# Substitutions in a minibinder against ribonuclease VapC

The target is ribonuclease VapC from a Candidatus Bathyarchaeota archaeon.

Target sequence: MKSSTRGLRGLYVVDTHALIWHLTGDPRLGRNARSILERADRCKEVVLVPSIVLAECLYLLEKKGRGSLFLDLLNAVEAHPAYDIYPLTAAVLREMPNIVGLAELHDRIIVATAKVNNAVLITKDEEIRRSGYIPTIW

Starting binder sequence: NKEETRRTVEYIKREIERIKEENKKPDAEGGLLIRDVARLKFMLHDIKKDISKELYDDLRGQLDSLPNKVKNKVKEEQQ

A model of the two together, with the target as the first chain:
């Protein structure tokens, strides 16, 4: 959603690693992804966070012995003015059959979420980026 | 290493104070503050085994009170 008083804001979807690496300050975050997410921190961009991404965050945090931080991450996302948690809707589900050639279920959900919202997906995943299904940034 | 842990604790303490002062400003960028608090919580967690329970609980409690105030301010601005 853009407004004339704030100028033009882009709409992005973030994948699991991009979200975690940004919120932890991990240098593995891509340079262009970092720029977008920093702009979102200043409310210059809008970031959709698919609910499946948050579920994956729990899994990844638990693997690293950081499981107790999951609710802190969720609270930060909920409070963040530029982030919106985006549910797995029927519209997203209807788009998923059109996304062929991706092996993982969660990738299809994330890509479909970006597609139905006409958003750019922030992702390092080369399979997704090579697919050309939606615009990506890293 | 004990010196790196001490530096991390001092950094967390300084950042808590910086965030408190930034949150008082009428033009505070709430998204930056929320991000910074989250990063500090991860940082504190990573040194939990290297500091006393008393120090951990103190810093954690301070961080917990920061997200609530920053969150409320940011939500009002979205209206």
């Amino acid at each position: 959603m853009k407004s004339s008083t704030r100028g033009l804001r882009g709409l992005y979807v973030v994948d699991t690693h991009a979200l975690i690496w940004h919120l932890t300050g991990d240098p593995r975050l891509g340079r262009n992804a970092r720029s977008i997410l920093e702009r979102a921190d200043r409310c210059k961009e809008v970031v959709l966070v698919p609910s499946i991404v948050l579920a994956e965050c729990l899994y990844l945090l638990e693997k690293k012995g950081r499981g107790s931080l999951f609710l802190d991450l969720l609270n930060a996302v909920e409070a963040h003015p530029a982030y919106d948690i985006y549910p797995l809707t029927a519209a997203v589900l209807r788009e998923m059959p059109n996304i062929v050639g991706l092996a993982e279920l969660h990738d299809r959900i994330i890509v479909a979420t970006a597609k139905v919202n006409n958003a750019v997906l922030i992702t390092k995943d080369e399979e997704i980026r090579r697919s050309g299904y939606i615009p990506t940034i890293w | 290493n004990k010196e790196e842990t001490r530096r991390t604790v001092e950094y967390i303490k300084r950042e808590i104070e910086r965030i408190k002062e930034e949150n008082k400003k009428p033009d505070a960028e709430g998204g930056l503050l929320i991000r910074d608090v989250a990063r500090l919580k991860f940082m504190l967690h990573d040194i939990k085994k290297d500091i006393s329970k008393e120090l951990y609980d103190d810093l954690r409690g301070q961080l917990d009170s920061l997200p609530n105030k920053v969150k409320n301010k940011v939500k009002e601005e979205q209206q």

All structures and effects described here come from computation, not experiment.

## Round 1: p.Gly30Leu, p.Ala38Leu, p.Glu77Arg

Binder Gly30 grazes target Pro81, Ala38 grazes target Leu23 and Ala76, and Glu77 has no stable contact. Against the starting binder, this variant wins on predicted affinity and becomes the parent sequence.

Leu38 packs against target Leu23, Asp72, Leu73 and Ala76, Leu30 meets target Pro81, and Arg77 stays free. Better filling of a mostly hydrophobic patch plausibly helps, though no substitution is isolated.

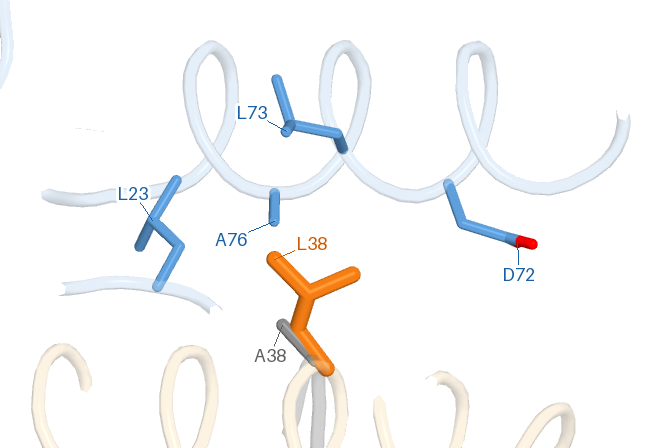
p.Ala38Leu (old side chain gray, new orange) with target Leu23, Asp72, Leu73 and Ala76 (blue). Throughout, dashed lines are the polar contacts of just the one model drawn; a bond that most other predictions lack is treated as absent in the text.

## Round 2: p.Gly31Ser, p.Arg39Thr, p.His45Gln

Binder Gly31 skims target Asp41, His80 and Pro81, while Arg39 and His45 hydrogen-bond to the target backbone at His22 and Gly65, respectively. Our model suggests that these substitutions greatly hinder recognition of the target.

Ser31 presses against target His80 and Pro81, Thr39 and Gln45 switch hydrogen-bond partners, and the binder shifts. Binder Leu32 loses its backbone bond to target Asp41, possibly through crowding at position 31.

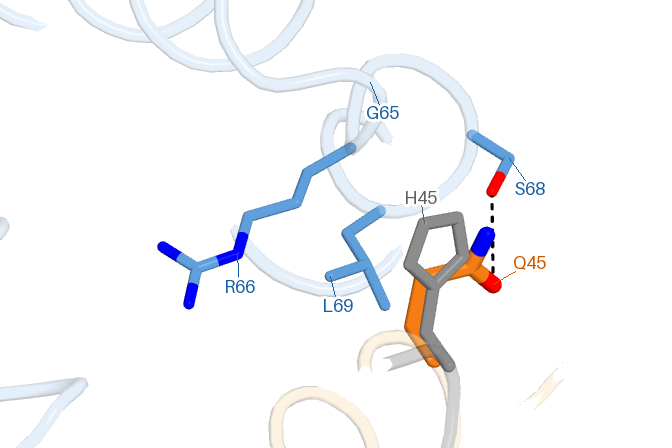
p.His45Gln with target Gly65, Arg66, Ser68 and Leu69.

## Round 3: p.Glu29Lys, p.Ile34Glu, p.Val70Tyr

Binder Glu29 rests on target Arg42, Ile34 on target Ala76 and Ala79, and Val70 has no steady partner. Computational scoring places the variant far below the parent sequence.

Lys29 leaves target Arg42, Glu34 keeps only Ala76, and Tyr70 reaches Ala79 and Pro81. Binder Leu32 again loses its backbone bond. Charge repulsion at 29 and a carboxylate on a nonpolar surface at 34 may both contribute.

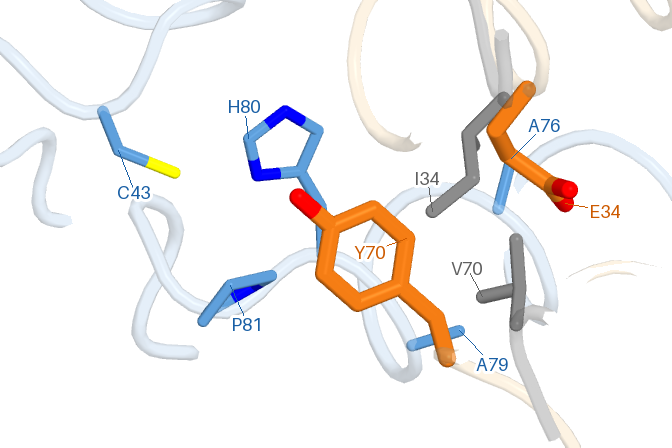
p.Ile34Glu and p.Val70Tyr with target Ala76, Ala79, His80 and Pro81.

## Round 4: p.Pro67Ala

Binder Pro67 sits in helix 3 without lasting target contact. According to the prediction, p.Pro67Ala makes the binder better at holding the target, and it joins the parent sequence.

Ala67 makes no contact either, but binder Lys71 regains target Ala79 and Val74 meets target Pro81. Proline lacks the amide hydrogen that helices rely on, so alanine may let this helix settle better.

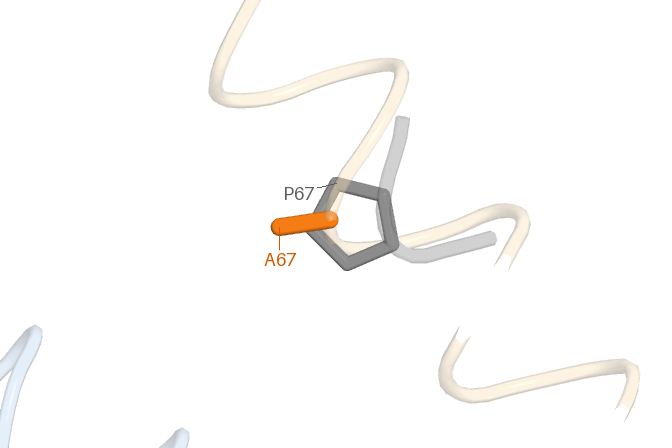
p.Pro67Ala, with no target residue near enough to draw.

## Round 5: p.Gly31Lys, p.Arg35Val, p.Arg39Thr

Beside the lightly touching Gly31, binder Arg35 forms a salt bridge with target Asp41, and Arg39 bonds to the backbone of target His22. Against the parent sequence, the variant loses heavily on predicted affinity.

Lys31 pushes against target Cys43, His80 and Pro81, Val35 cannot form the bridge, and Thr39 bonds to target Leu23 instead. Crowding and lost arginine contacts are both plausible causes.

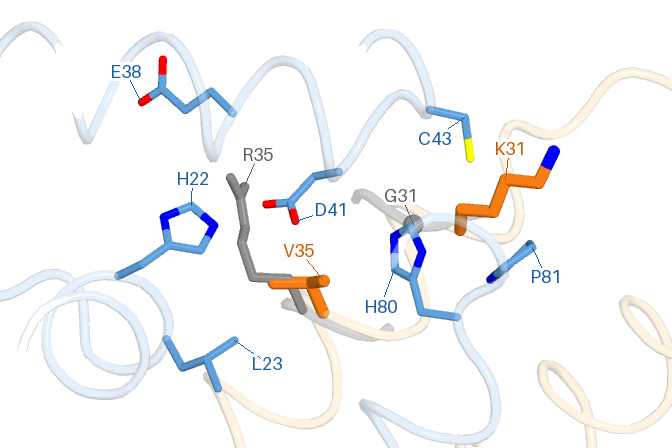
p.Arg35Val and p.Gly31Lys with target His22, Asp41, Cys43, His80 and Pro81.

## Round 6: p.Leu38Gln

Binder Leu38 lies against target Leu23, Asp72, Leu73 and Ala76. Our model suggests that p.Leu38Gln has little effect on recognition, so leucine stays.

Gln38 keeps target Asp72 and Ala76, while binder Arg39 picks up target Leu23. Side-chain size may matter more here than strict hydrophobicity.

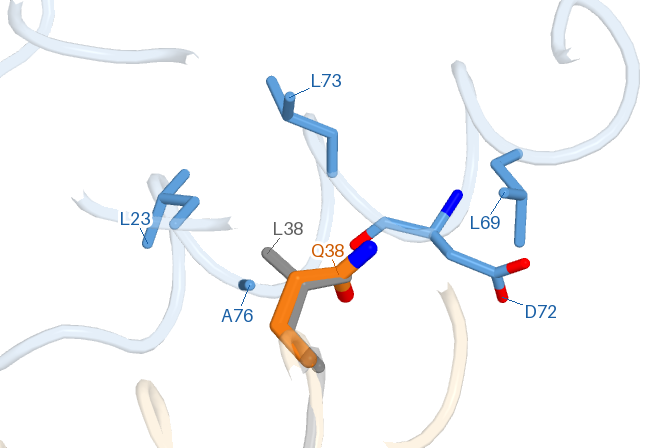
p.Leu38Gln with target Leu23, Asp72, Leu73 and Ala76.

## Round 7: p.Lys71Ala

Binder Lys71, in helix 3, leans on target Ala79. Scoring of p.Lys71Ala places it level with the parent sequence in predicted binding.

Ala71 only brushes that residue, suggesting that the lysine contact contributes little.

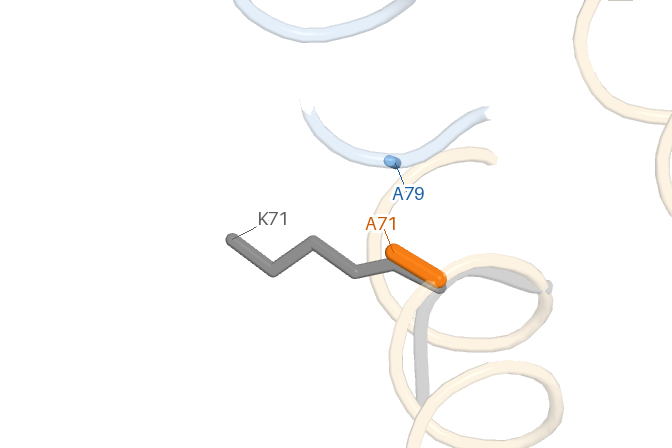
p.Lys71Ala with target Ala79.

## Round 8: p.Gly31His

Binder Gly31, in helix 2, lies just within reach of target Asp41, His80 and Pro81. According to the prediction, p.Gly31His makes the binder much worse at holding the target.

His31 packs against target Cys43, His80 and Pro81, but binder Glu29 loses target Arg42, Leu32 its backbone bond, and Ile34 its contact with target His80. This lone substitution suggests there is too little room for a side chain, consistent with the serine and lysine variants.

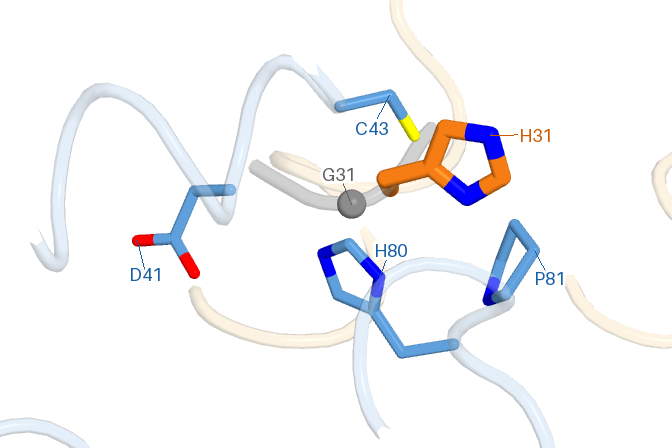
p.Gly31His with target Asp41, Cys43, His80 and Pro81.

## Round 9: p.Ile34Thr, p.Arg35Leu, p.His45Leu

Binder Ile34 covers target Ala76, Ala79 and His80, Arg35 pairs with target Asp41, and His45 bonds to target Gly65. Against the parent sequence, the variant loses on predicted affinity.

Thr34 retains only target Ala76. Both leucines pack against the target, but the salt bridge and hydrogen bond disappear. Nonpolar contact apparently fails to offset these combined losses.

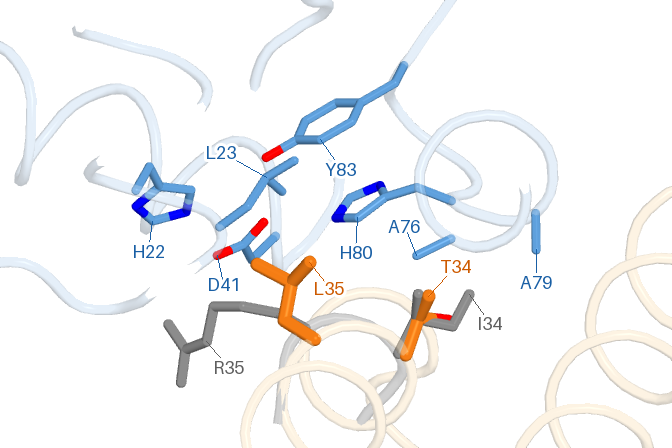
p.Arg35Leu and p.Ile34Thr with target Leu23, Asp41, Ala76, Ala79 and His80.

## Round 10: p.Arg60Lys, p.Lys69Glu, p.Lys71Arg

Binder Arg60 forms a salt bridge with target Asp72, Lys69 has no steady partner, and Lys71 touches target Ala79. Our model suggests that these substitutions leave recognition essentially unchanged.

Lys60 and Glu69 make no stable contact, Arg71 keeps target Ala79, and binder Val74 loses target Pro81. These helix 3 contacts seem peripheral.

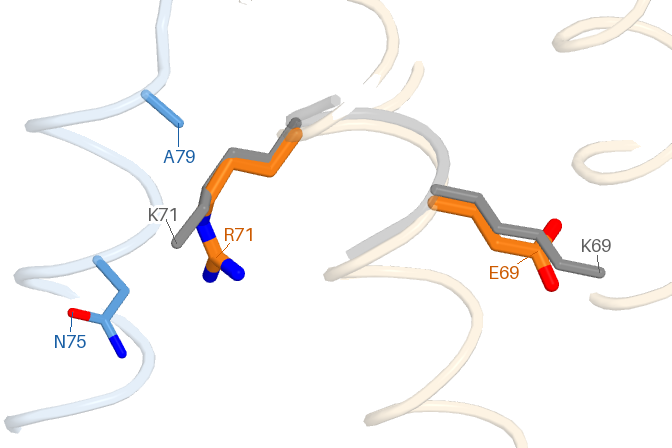
p.Lys71Arg and p.Lys69Glu with target Asn75 and Ala79.

## Round 11: p.Leu30Gly, p.Leu38Ala, p.Ala67Pro

These substitutions restore starting residues. Binder Leu38 fills the patch around target Leu23 and Leu73, while Leu30 now lacks steady contact, as does Ala67. Computational scoring places the variant far below the parent sequence.

Ala38 and Gly30 scarcely reach the target, Pro67 remains free, and the binder shifts. Lost packing and two residues that disfavor helices probably share responsibility.

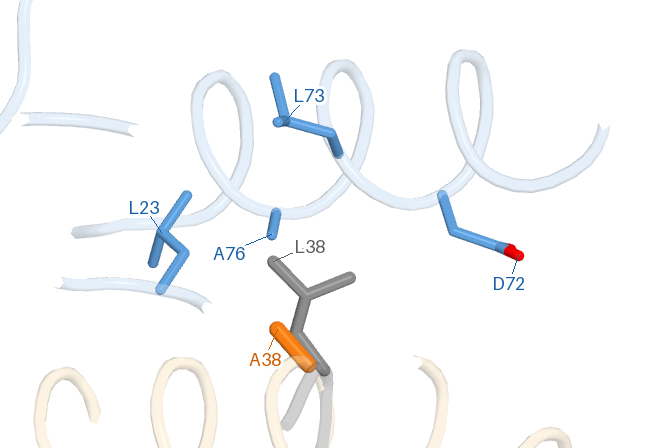
p.Leu38Ala with target Leu23, Asp72, Leu73 and Ala76.

## Round 12: p.Arg60His

Binder Arg60 pairs with the carboxylate of target Asp72. According to the prediction, p.Arg60His makes the binder no better or worse at holding the target.

His60 makes no lasting contact. The bridge may be redundant because binder Lys41 also pairs with target Asp72 in the parent sequence.

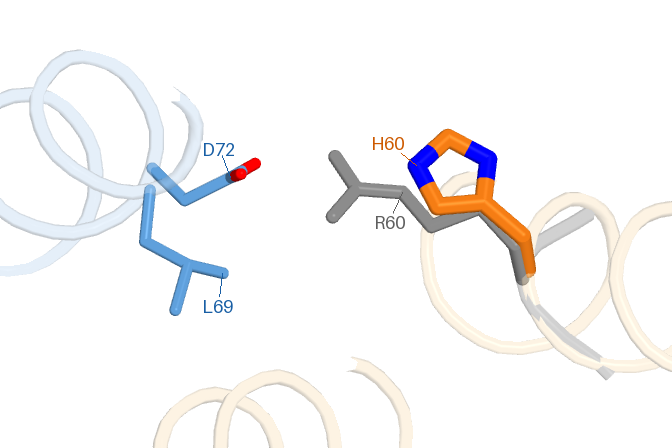
p.Arg60His with target Leu69 and Asp72.

## Round 13: p.Arg35Glu, p.Asp46Ser, p.Arg60Ile

Binder Arg35, Asp46 and Arg60 form salt bridges with target Asp41, Arg66 and Asp72, respectively. Against the parent sequence, the variant loses on predicted affinity.

All these bridges disappear, along with the backbone bond of binder Leu32. Glu35 hydrogen-bonds to target His22 and His80 but puts negative charge beside Asp41. Since the bridge at 60 appears dispensable, positions 35 and 46 are the likelier causes.

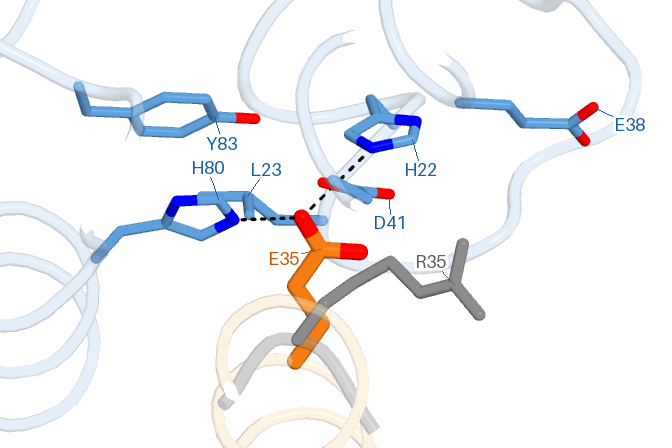
p.Arg35Glu with target His22, Asp41 and His80.

## Round 14: p.Glu29Ile

Binder Glu29, in a loop, packs against target Arg42 and forms a salt bridge with it. Our model suggests that p.Glu29Ile does not appreciably affect recognition.

Ile29 keeps the packing without the charge, so this bridge appears optional.

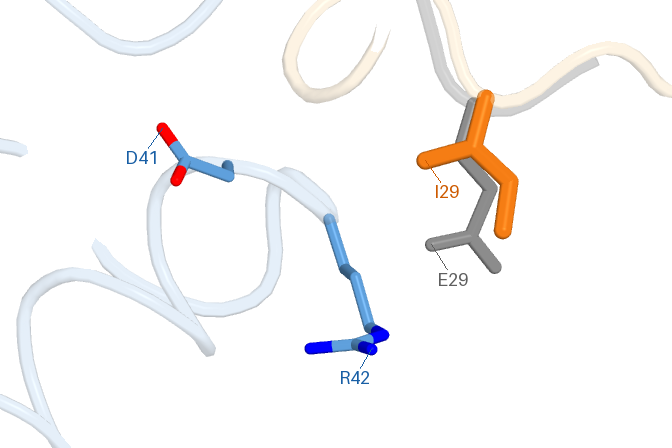
p.Glu29Ile with target Asp41 and Arg42.

## Round 15: p.Leu32Glu

Binder Leu32 lies against target Asp41 and Arg42, with a backbone-to-backbone hydrogen bond to Asp41. Scoring of p.Leu32Glu places it level with the parent sequence in predicted binding.

Glu32 preserves these contacts and adds a salt bridge to target Arg42. Lost packing at binder Ile34 and Arg35 may cancel any benefit.

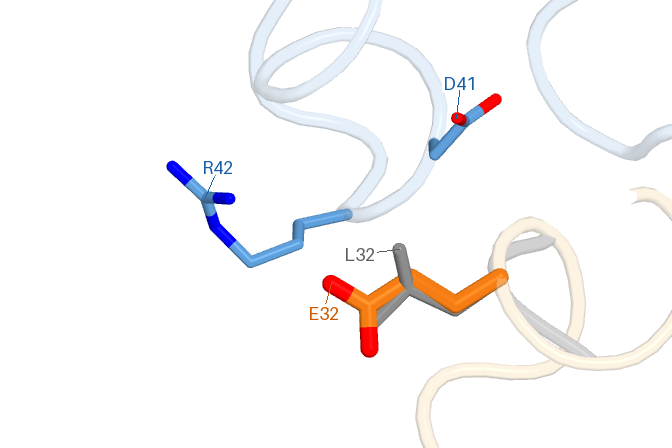
p.Leu32Glu with target Asp41 and Arg42.

## Round 16: p.Lys71Ser

The long side chain of binder Lys71 reaches target Ala79. According to the prediction, p.Lys71Ser leaves the binder about as good at holding the target.

Ser71, like alanine, hardly makes contact, again implying that neither length nor charge is needed.

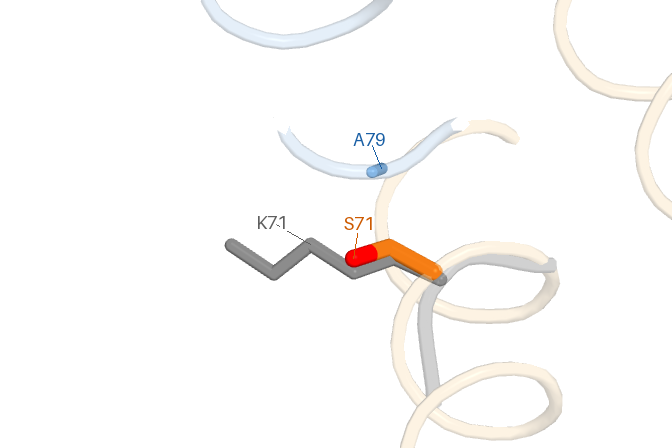
p.Lys71Ser with target Ala79.

## Round 17: p.Glu29Asp, p.Ile34Val, p.Lys71Trp

Binder Glu29 pairs with target Arg42, Ile34 covers target Ala76, Ala79 and His80, and Lys71 touches Ala79 too. Against the parent sequence, the variant ties on predicted affinity.

Asp29 keeps packing but loses the bridge, and Val34 gives up target Ala79. Trp71 spreads over target Asn75, Ala76 and Ala79, bonding to the Asn75 backbone. Small gains and losses may balance.

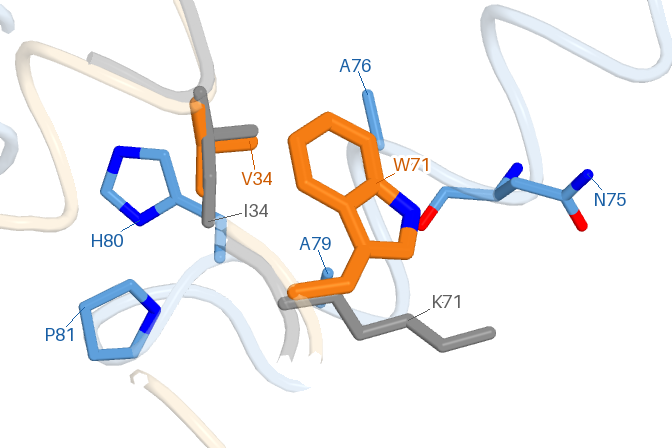
p.Ile34Val and p.Lys71Trp with target Asn75, Ala76, Ala79 and His80.

## Round 18: p.Arg60Tyr

Binder Arg60 reaches from helix 3 to target Asp72. Our model suggests that p.Arg60Tyr makes little difference to recognition, so arginine stays.

Tyr60 packs against target Asp72 and hydrogen-bonds to it. As with lysine and histidine, the exact interaction seems unimportant.

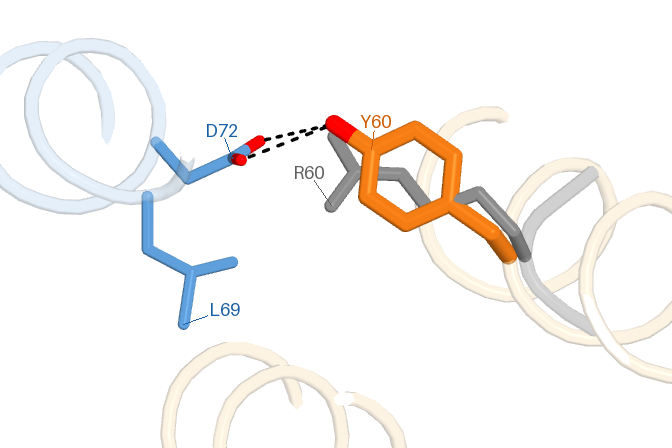
p.Arg60Tyr with target Leu69 and Asp72.

## The resulting design

The best design, from round 4, carries p.Gly30Leu, p.Ala38Leu, p.Pro67Ala and p.Glu77Arg. Its interface is confidently modelled, and its predicted binding is far better than the starting binder's.

Final binder sequence: NKEETRRTVEYIKREIERIKEENKKPDAELGLLIRDVLRLKFMLHDIKKDISKELYDDLRGQLDSLANKVKNKVKERQQ

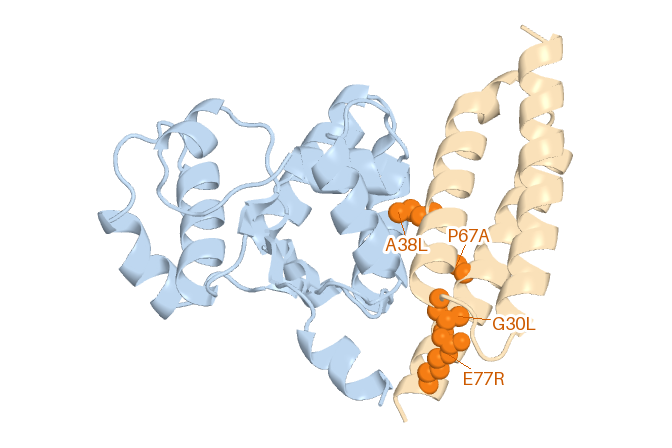
The final complex, with the target pale blue, the binder pale orange and the changed side chains as orange spheres.

## What this target wants

The predictions favor an interface carried by binder helix 2. Position 31 does best as glycine, apparently letting the backbone at 32 bond to target Asp41. Position 38 suits leucine or the similarly sized glutamine, and position 34 a branched nonpolar residue against target Ala76 and His80. Binder Phe42, never varied, packs against target Thr24, Leu61, Arg66 and Leu69.

The favored designs also keep binder Arg35 and Lys41 opposite target Asp41 and Asp72, Asp46 opposite target Arg66, and Arg39 and His45 bonded to the target backbone, although none was tested alone. Positions 29, 32, 60 and 71 tolerate varied side chains without predicted gain.

The predictions argue against bulk at 31, proline at 67 and, more tentatively, alanine at 38 or like charges facing target Asp41 and Arg42.